The target is a UspA domain-containing protein from Deinococcus: MLKTVLVPVDDDPCSEHCVQYAFDLARLLGSQVVILHVATCADGLDRGKTILERLGHGGRFPARMLLIQHPSVPEAVLKVIEKHKADLLLLGRCAGDAFTVREGIREKLLEQSPIPVQVVPIQMKTRPSYLDRFQTGV

The starting design is a 65-residue minibinder: MSERNREILRILVERAYELAKKGSIKEDGRYDSELVLPEGKRRFIFLIIVRKDGDNVEVEVIQLN

Predicted complex (target, then binder):
Amino acid sequence: MLKTVLVPVDDDPCSEHCVQYAFDLARLLGSQVVILHVATCADGLDRGKTILERLGHGGRFPARMLLIQHPSVPEAVLKVIEKHKADLLLLGRCAGDAFTVREGIREKLLEQSPIPVQVVPIQMKTRPSYLDRFQTGV
Amino acid sequence: MSERNREILRILVERAYELAKKGSIKEDGRYDSELVLPEGKRRFIFLIIVRKDGDNVEVEVIQLN
Repeated sequence: MLKTVLVPVDDDPCSEHCVQYAFDLARLLGSQVVILHVATCADGLDRGKTILERLGHGGRFPARMLLIQHPSVPEAVLKVIEKHKADLLLLGRCAGDAFTVREGIREKLLEQSPIPVQVVPIQMKTRPSYLDRFQTGV
Repeated sequence: MSERNREILRILVERAYELAKKGSIKEDGRYDSELVLPEGKRRFIFLIIVRKDGDNVEVEVIQLN
């Protein structure tokens, strides 16, 4: 169980953190890591190659790098889950980000994934507001 | 919750402890994480508290929901 871990990535700081977490987790589980970038048009393919080259360096244990072109990132991720028999989907979260497309992507994957989805542990600088309902005193 | 989902949850929580103790979660502090299991779309929110004092590491994982 949990033999193949899928990590969708883009050119942002939380992708490096997610990849590092994925390699560390997979090392403990004996899992394979699949690092995926989705280019939504042909113009994005060269940028996607650069992203994957940067994230794939560092002497980590075996990983597959996938670059695919597809107009919908969530649909592409779901197709890769099925084709590569991924067992765990790892997603990141970036603070203070204005990338509205990425907000919708994460929500769609959390709703529609056929496999477990983990949002990678993110260090808290301040207490996030969603924790207030669990720790609010009367 | 199914036995499969309980096993997945146990595995991921145990590995979070290991990653914090072995320095893979490298800084002391408070971390939040989320796990969504596809059966019933059950959502788990975790608080991970890591305290490092030299070589000593203390870790707490608290399910908030």

The site includes a target helix bearing Y21, D24, L25, L28 and L29, the N-terminal M1 and L2, and a stretch from L110 through the P116 loop into the V117–P121 strand. The binder lays its helix against the first two regions and pairs its first strand with the target's. All structures and effects here come from a prediction model, not from measurement, and real binding may differ. Each step alters the parent sequence, the best binder so far.

We begin with R4V/S24R. Binder R4 touches target M1, and binder S24 rests on target D24. Keep, cut, or indifferent? Cut; predicted binding worsens. R24 forms a salt bridge with target D24, but V4 loses M1. An exposed charge pair may be worth less than it looks.

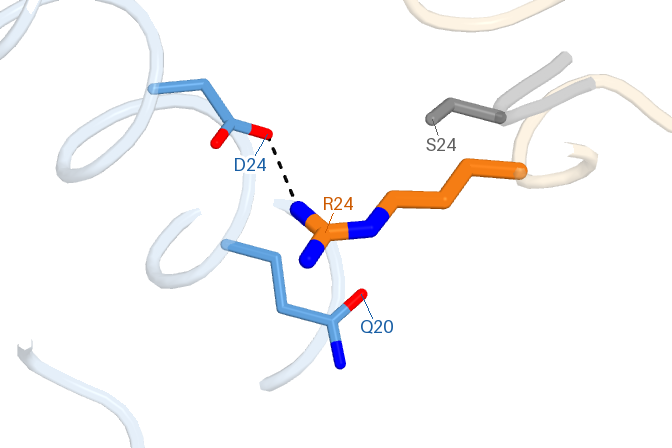
S24R near target Q20 and D24, with the old binder laid onto the new pose, the old side chain gray, the new one orange and target residues blue. The close-ups each come from a single predicted structure, whose polar contacts are dashed; the description keeps to bonds found in a majority of the models.

In I11V/P38G, the helical I11 only grazes target L2 and L29, while P38 nestles against target P114, I115 and P116. Is the predicted effect enhancing, neutral, or detrimental? Detrimental. V11 stays marginal and G38 merely brushes P116, so the loss of nonpolar cover on that loop is a likely cause.

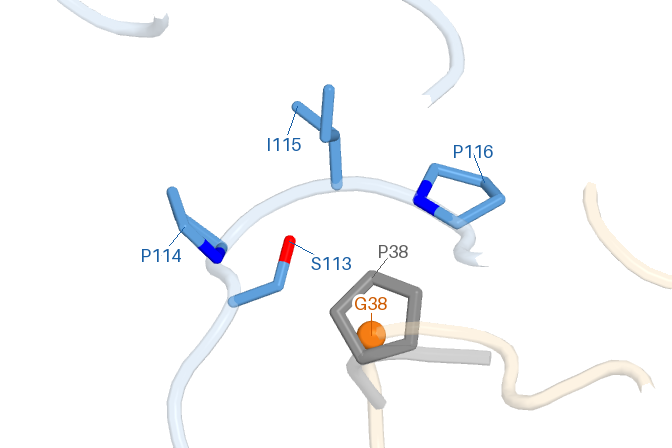
P38G beside target S113, P114, I115 and P116.

Now take L19F/I45L. Binder L19 meets target Y21, D24 and L28, and I45, on the second strand, meets target Y130 and F134. Does the binder hold on any differently? Yes, it is predicted to lose some hold. Both replacements keep their partners, but binder I8 leaves target M1 and binder R15 leaves target L28, suggesting a disturbed helix.

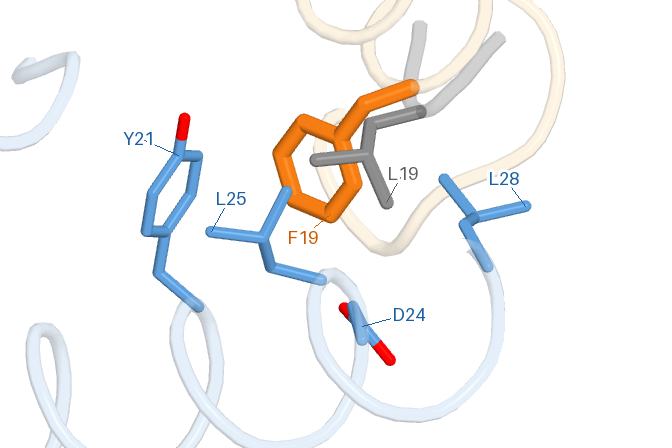
L19F beside target Y21, D24, L25 and L28.

L19E/N65D changes the same leucine and the terminal N65, which touches target F134. Would this be a stronger or a weaker candidate? Much weaker, the model suggests. No reliable pose emerges, so there are no contacts to read. A carboxylate among hydrophobic residues and beside target D24 is plausibly unwelcome, though D65 may contribute.

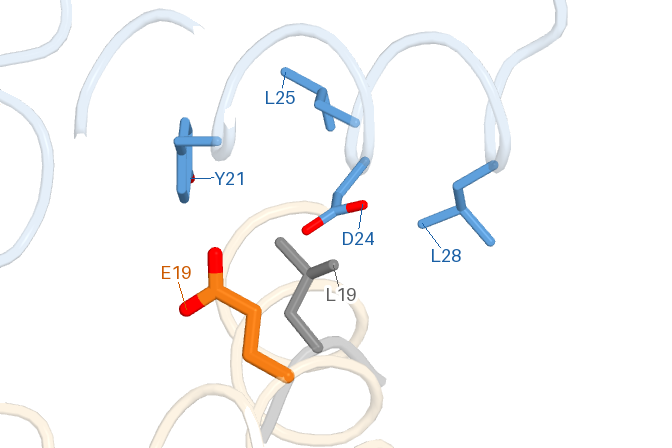
L19E with target Y21, D24, L25 and L28.

Consider I8K/V36L. Binder I8 touches target M1 and P116; V36 touches target L110 and makes a backbone hydrogen bond with target V117. What is the net effect? A large predicted loss in binding. K8 trades M1 for L2, and L36 keeps its contacts and adds side-chain contact with V117. Lysine may dislike this greasy patch, and leucine favors strands less than valine does.

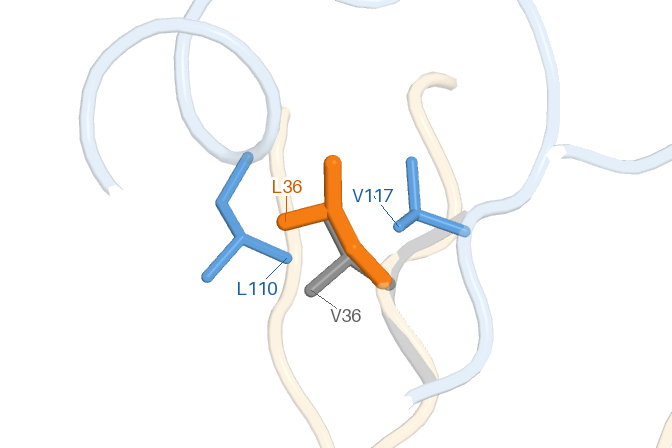
V36L beside target L110 and V117.

With E18H/E34A, we replace E18, which skims target L28, and E34, which lies against target V119 and pairs with its backbone. Is binding expected to be kept, gained or lost? Likely kept. H18 settles on L28, and A34 retains V119 while adding target F134. Backbone pairing needs no particular side chain, which may explain the tolerance.

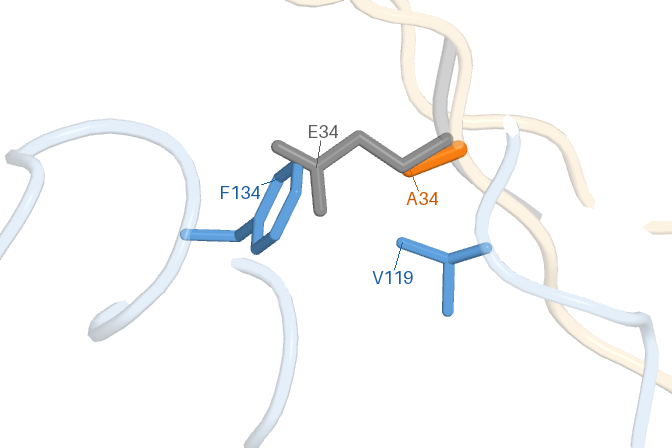
E34A beside target V119 and F134.

Next comes L12W/V36G. The helical L12 sits against target L2 and L88, and V36 against target L110. What is the call? Cut; modelled binding worsens. W12 abandons both leucines for target Q118, and G36 keeps the backbone bond but loses L110. One side chain is probably too large and the other too small.

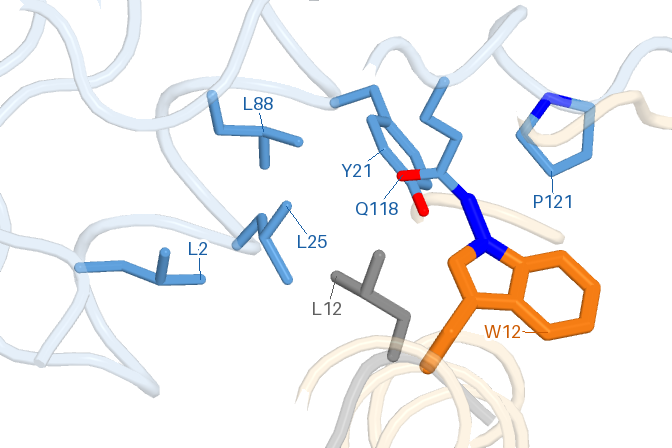
L12W among target L2, Y21, L25, L88, Q118 and P121.

In E18L/L47Y, both old residues are peripheral, E18 just reaching target L28 and L47 just reaching target M124. How should we classify the predicted effect? Detrimental. Both replacements make fuller contact with those partners, yet binder I45 loses target Y130 and binder N65 loses target F134. Gains at the rim may be paid for elsewhere.

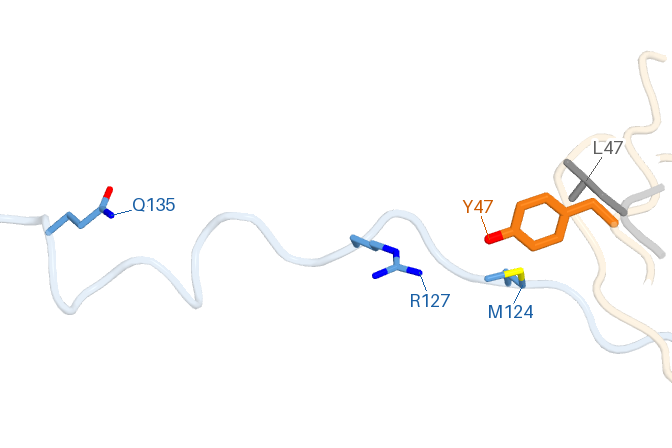
L47Y near target M124, R127 and Q135.

E7L/E58K replaces glutamates on the helix and third strand, neither in steady contact with the target. Does the grip change? Not really; it is predicted to stay as before. L7 only brushes target M1 and K58 finds no partner, so the interface presumably feels little.

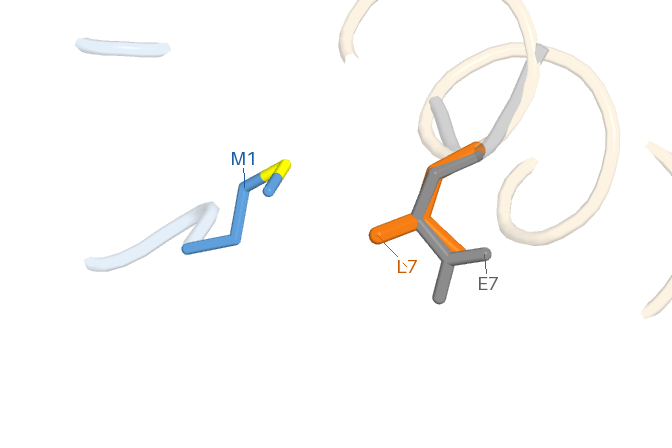
E7L near target M1.

Then there is A16I/S33F. The helical A16 has no steady partner, while S33 hydrogen-bonds to the backbone of target V119 and touches target P121. Stronger or weaker? Much stronger, by prediction, and this becomes the parent sequence. I16 reaches target Y21, and F33 gives up the hydrogen bond but lies against P121. Larger hydrophobic groups probably fill space between the target's helix and strand, although the credit cannot be divided.

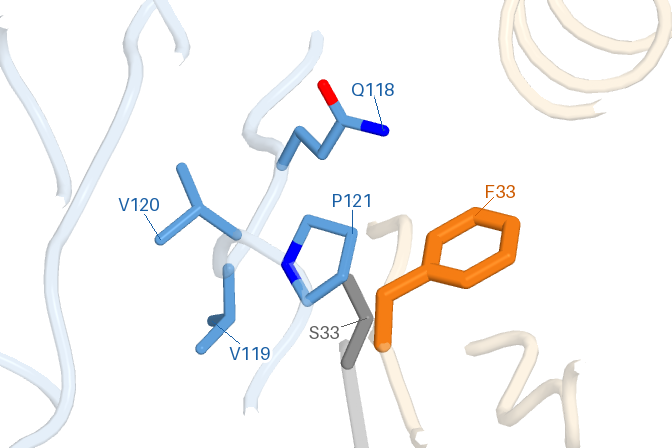
S33F beside target Q118, V119, V120 and P121.

R6E/E34Y alters R6, which has no lasting target contact, and E34, paired with target V119. What is the net result? A predicted loss in binding. E6 finds no partner and Y34 keeps the same one, so the contacts offer no explanation.

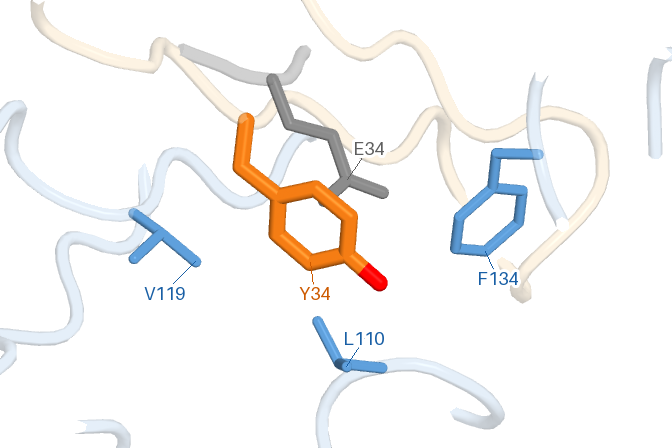
E34Y with target L110, V119 and F134.

In V36L/I48A, V36 again starts against target L110 and V117, and I48 against target P121. Should we expect to keep, gain or lose binding? Likely to lose a great deal. L36 keeps its contacts, but A48 leaves P121 and the binder's helix loses contacts with target M1 and L2. Both L36 variants fare badly, which casts suspicion on leucine without isolating it.

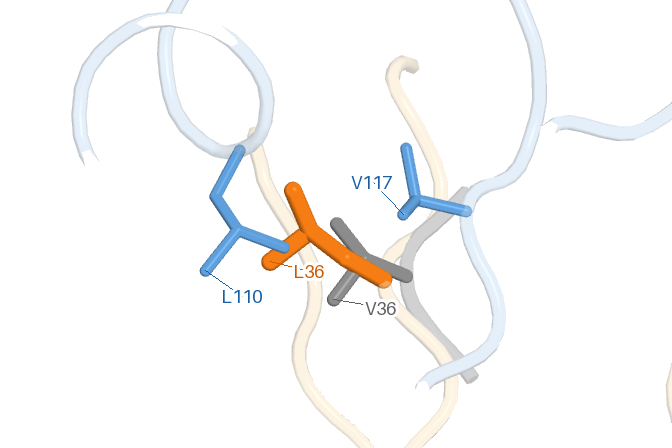
V36L against target L110 and V117.

Now try R15S/E34Y. Binder R15 stretches across target L25, L28 and L29, and E34 pairs with target V119. Keep, cut, or indifferent? Keep; predicted binding improves greatly, giving a new parent sequence. S15 hardly reaches the leucines, Y34 retains V119, and the pose shifts so that binder F33 gains target Y21 and V120 while binder I16 leaves Y21. Since E34Y also appears in a losing pair, removing the bulky, charged arginine may be what lets the binder reseat.

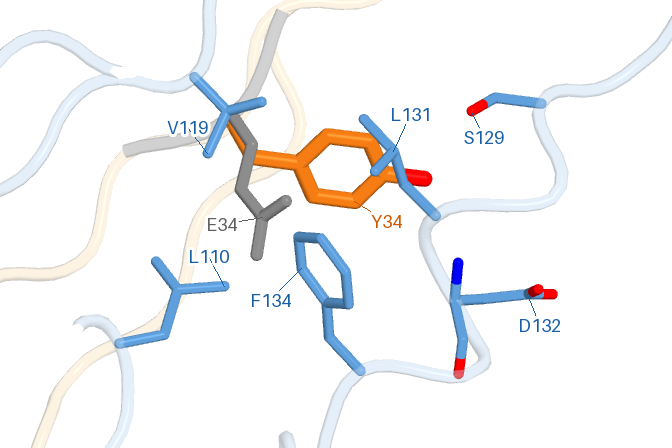
E34Y among target L110, V119, S129, L131, D132 and F134.

Take L19Y/R43L. In this parent, L19 contacts target Y21, D24, L25 and L28, while R43 hydrogen-bonds to the backbone of target L110, E111 and S113. Enhancing, neutral, or detrimental? Strongly detrimental, as modelled. Y19 loses both leucines, L43 has no steady partner, and the pose moves. Arginine suits the backbone carbonyls exposed at a helix end, and leucine cannot bond to them, which may account for much of the drop.

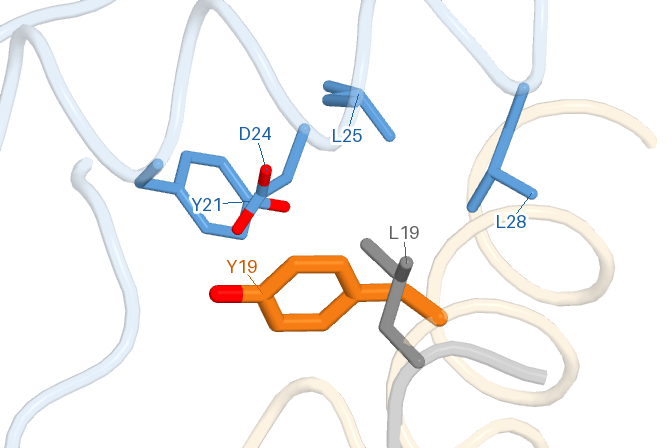
L19Y beside target Y21, D24, L25 and L28.

F33L/V36I changes F33, lying on target Y21, V120 and P121, and V36, lying on target L110. Does the binder hold on differently? Not really, by prediction, and the parent stays. L33 keeps only Y21, while I36 preserves L110 and the backbone bond to target V117. Isoleucine shares valine's branching next to the backbone, which may be what this strand position needs.

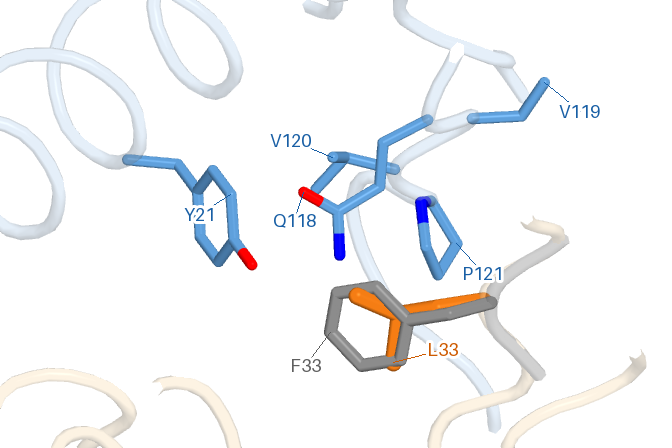
F33L near target Y21, Q118, V119, V120 and P121.

In S24G/D32L, binder S24 hydrogen-bonds to target D24, and binder D32 now only skims target V119 and P121. Is this a stronger or a weaker candidate? Far weaker, the prediction says. G24 loses its bond. L32 pairs with the backbone of target I122 and gathers target M124, P128, Y130 and L131, but binder F33 loses target Y21 and V120. The new contacts may draw the strand out of a better seat.

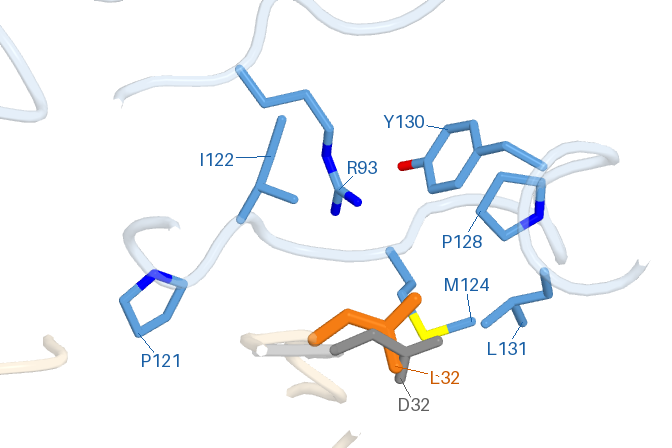
D32L among target R93, P121, I122, M124, P128, Y130 and L131.

L19W/P38M replaces L19, on the target helix, and P38, on the target's P114–P116 loop. What is the net effect on predicted binding? Essentially none. W19 loses target L25 and L28 but keeps Y21 and hydrogen-bonds to D24, while M38 covers target S113, I115 and P116. The exchanges seem to balance, so bulk alone is not ruled out at 19.

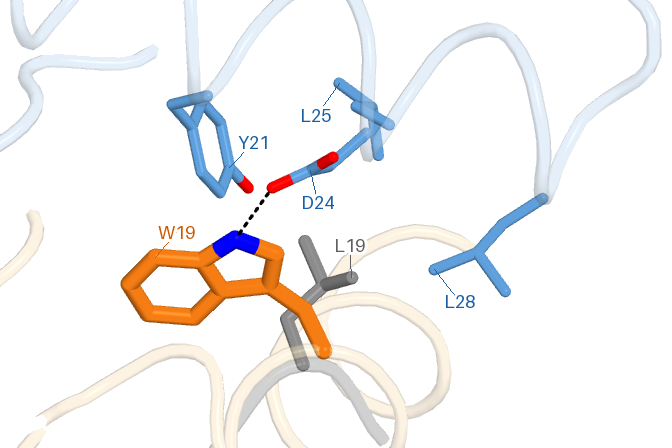
L19W beside target Y21, D24, L25 and L28.

With D28G/Y31F, we change binder D28, a loop residue now without a steady partner, and Y31, which touches target P121, Q123 and M124. Is binding kept, gained or lost? It is expected to be kept. G28 stays clear of the target and F31 retains only Q123, suggesting that the hydroxyl and the other contacts matter little.

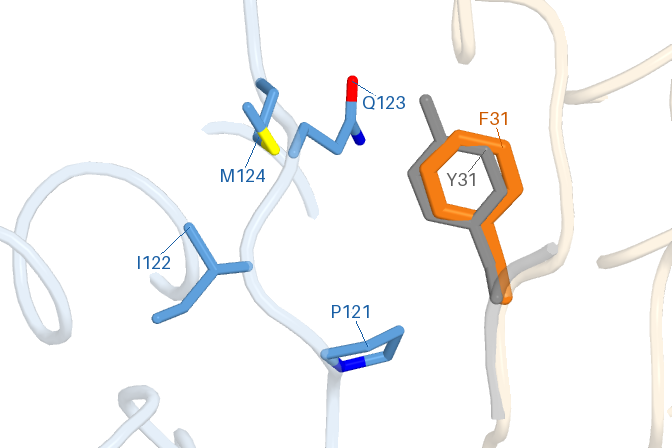
Y31F near target P121, I122, Q123 and M124.

L19I/P38L returns to L19, against target Y21, D24, L25 and L28, and P38, against target P114, I115 and P116. What is the call? Indifferent; predicted binding is flat. I19 keeps all these partners, and L38 holds P114 and I115. Similar nonpolar side chains apparently serve in both places.

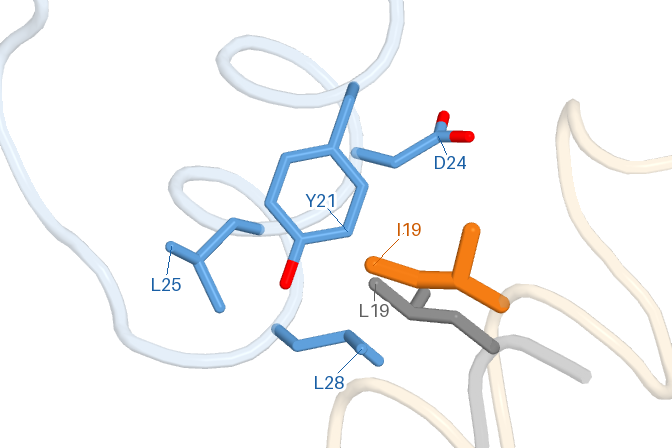
L19I beside target Y21, D24, L25 and L28.

The best design carries R15S/A16I/S33F/E34Y and is predicted to bind far better than the start, with a confidently modelled interface: MSERNREILRILVESIYELAKKGSIKEDGRYDFYLVLPEGKRRFIFLIIVRKDGDNVEVEVIQLN

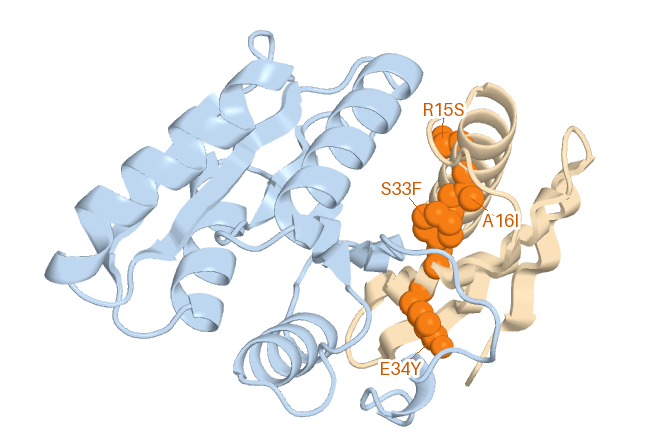
The whole final complex, with the target pale blue, the binder pale orange and side chains that differ from the start as orange spheres.

So what does this target want? Since every step changes two residues, the preferences are inferences. The predictions favor a binder strand paired through positions 34 and 36 with target V119 and V117. They favor a sizable hydrophobic residue at 33 toward target Y21, valine or isoleucine at 36 against target L110, and a nonpolar side chain at 38 over the target's P114–P116 loop. On the binder's helix, they favor aliphatic residues at 8 and 12 for the patch around target L2, a small residue at 15, isoleucine at 16 alongside F33, and a hydrophobic residue at 19. Binder S24 and R43 supply hydrogen bonds worth preserving, to target D24 and the backbone around target E111.

The predictions argue against charge at 8 or 19, tryptophan at 12, leucine at 32, 36 or 43, glycine at 24, 36 or 38, and alanine at 48. They favor a well-seated hydrophobic center over extra contacts at the rim.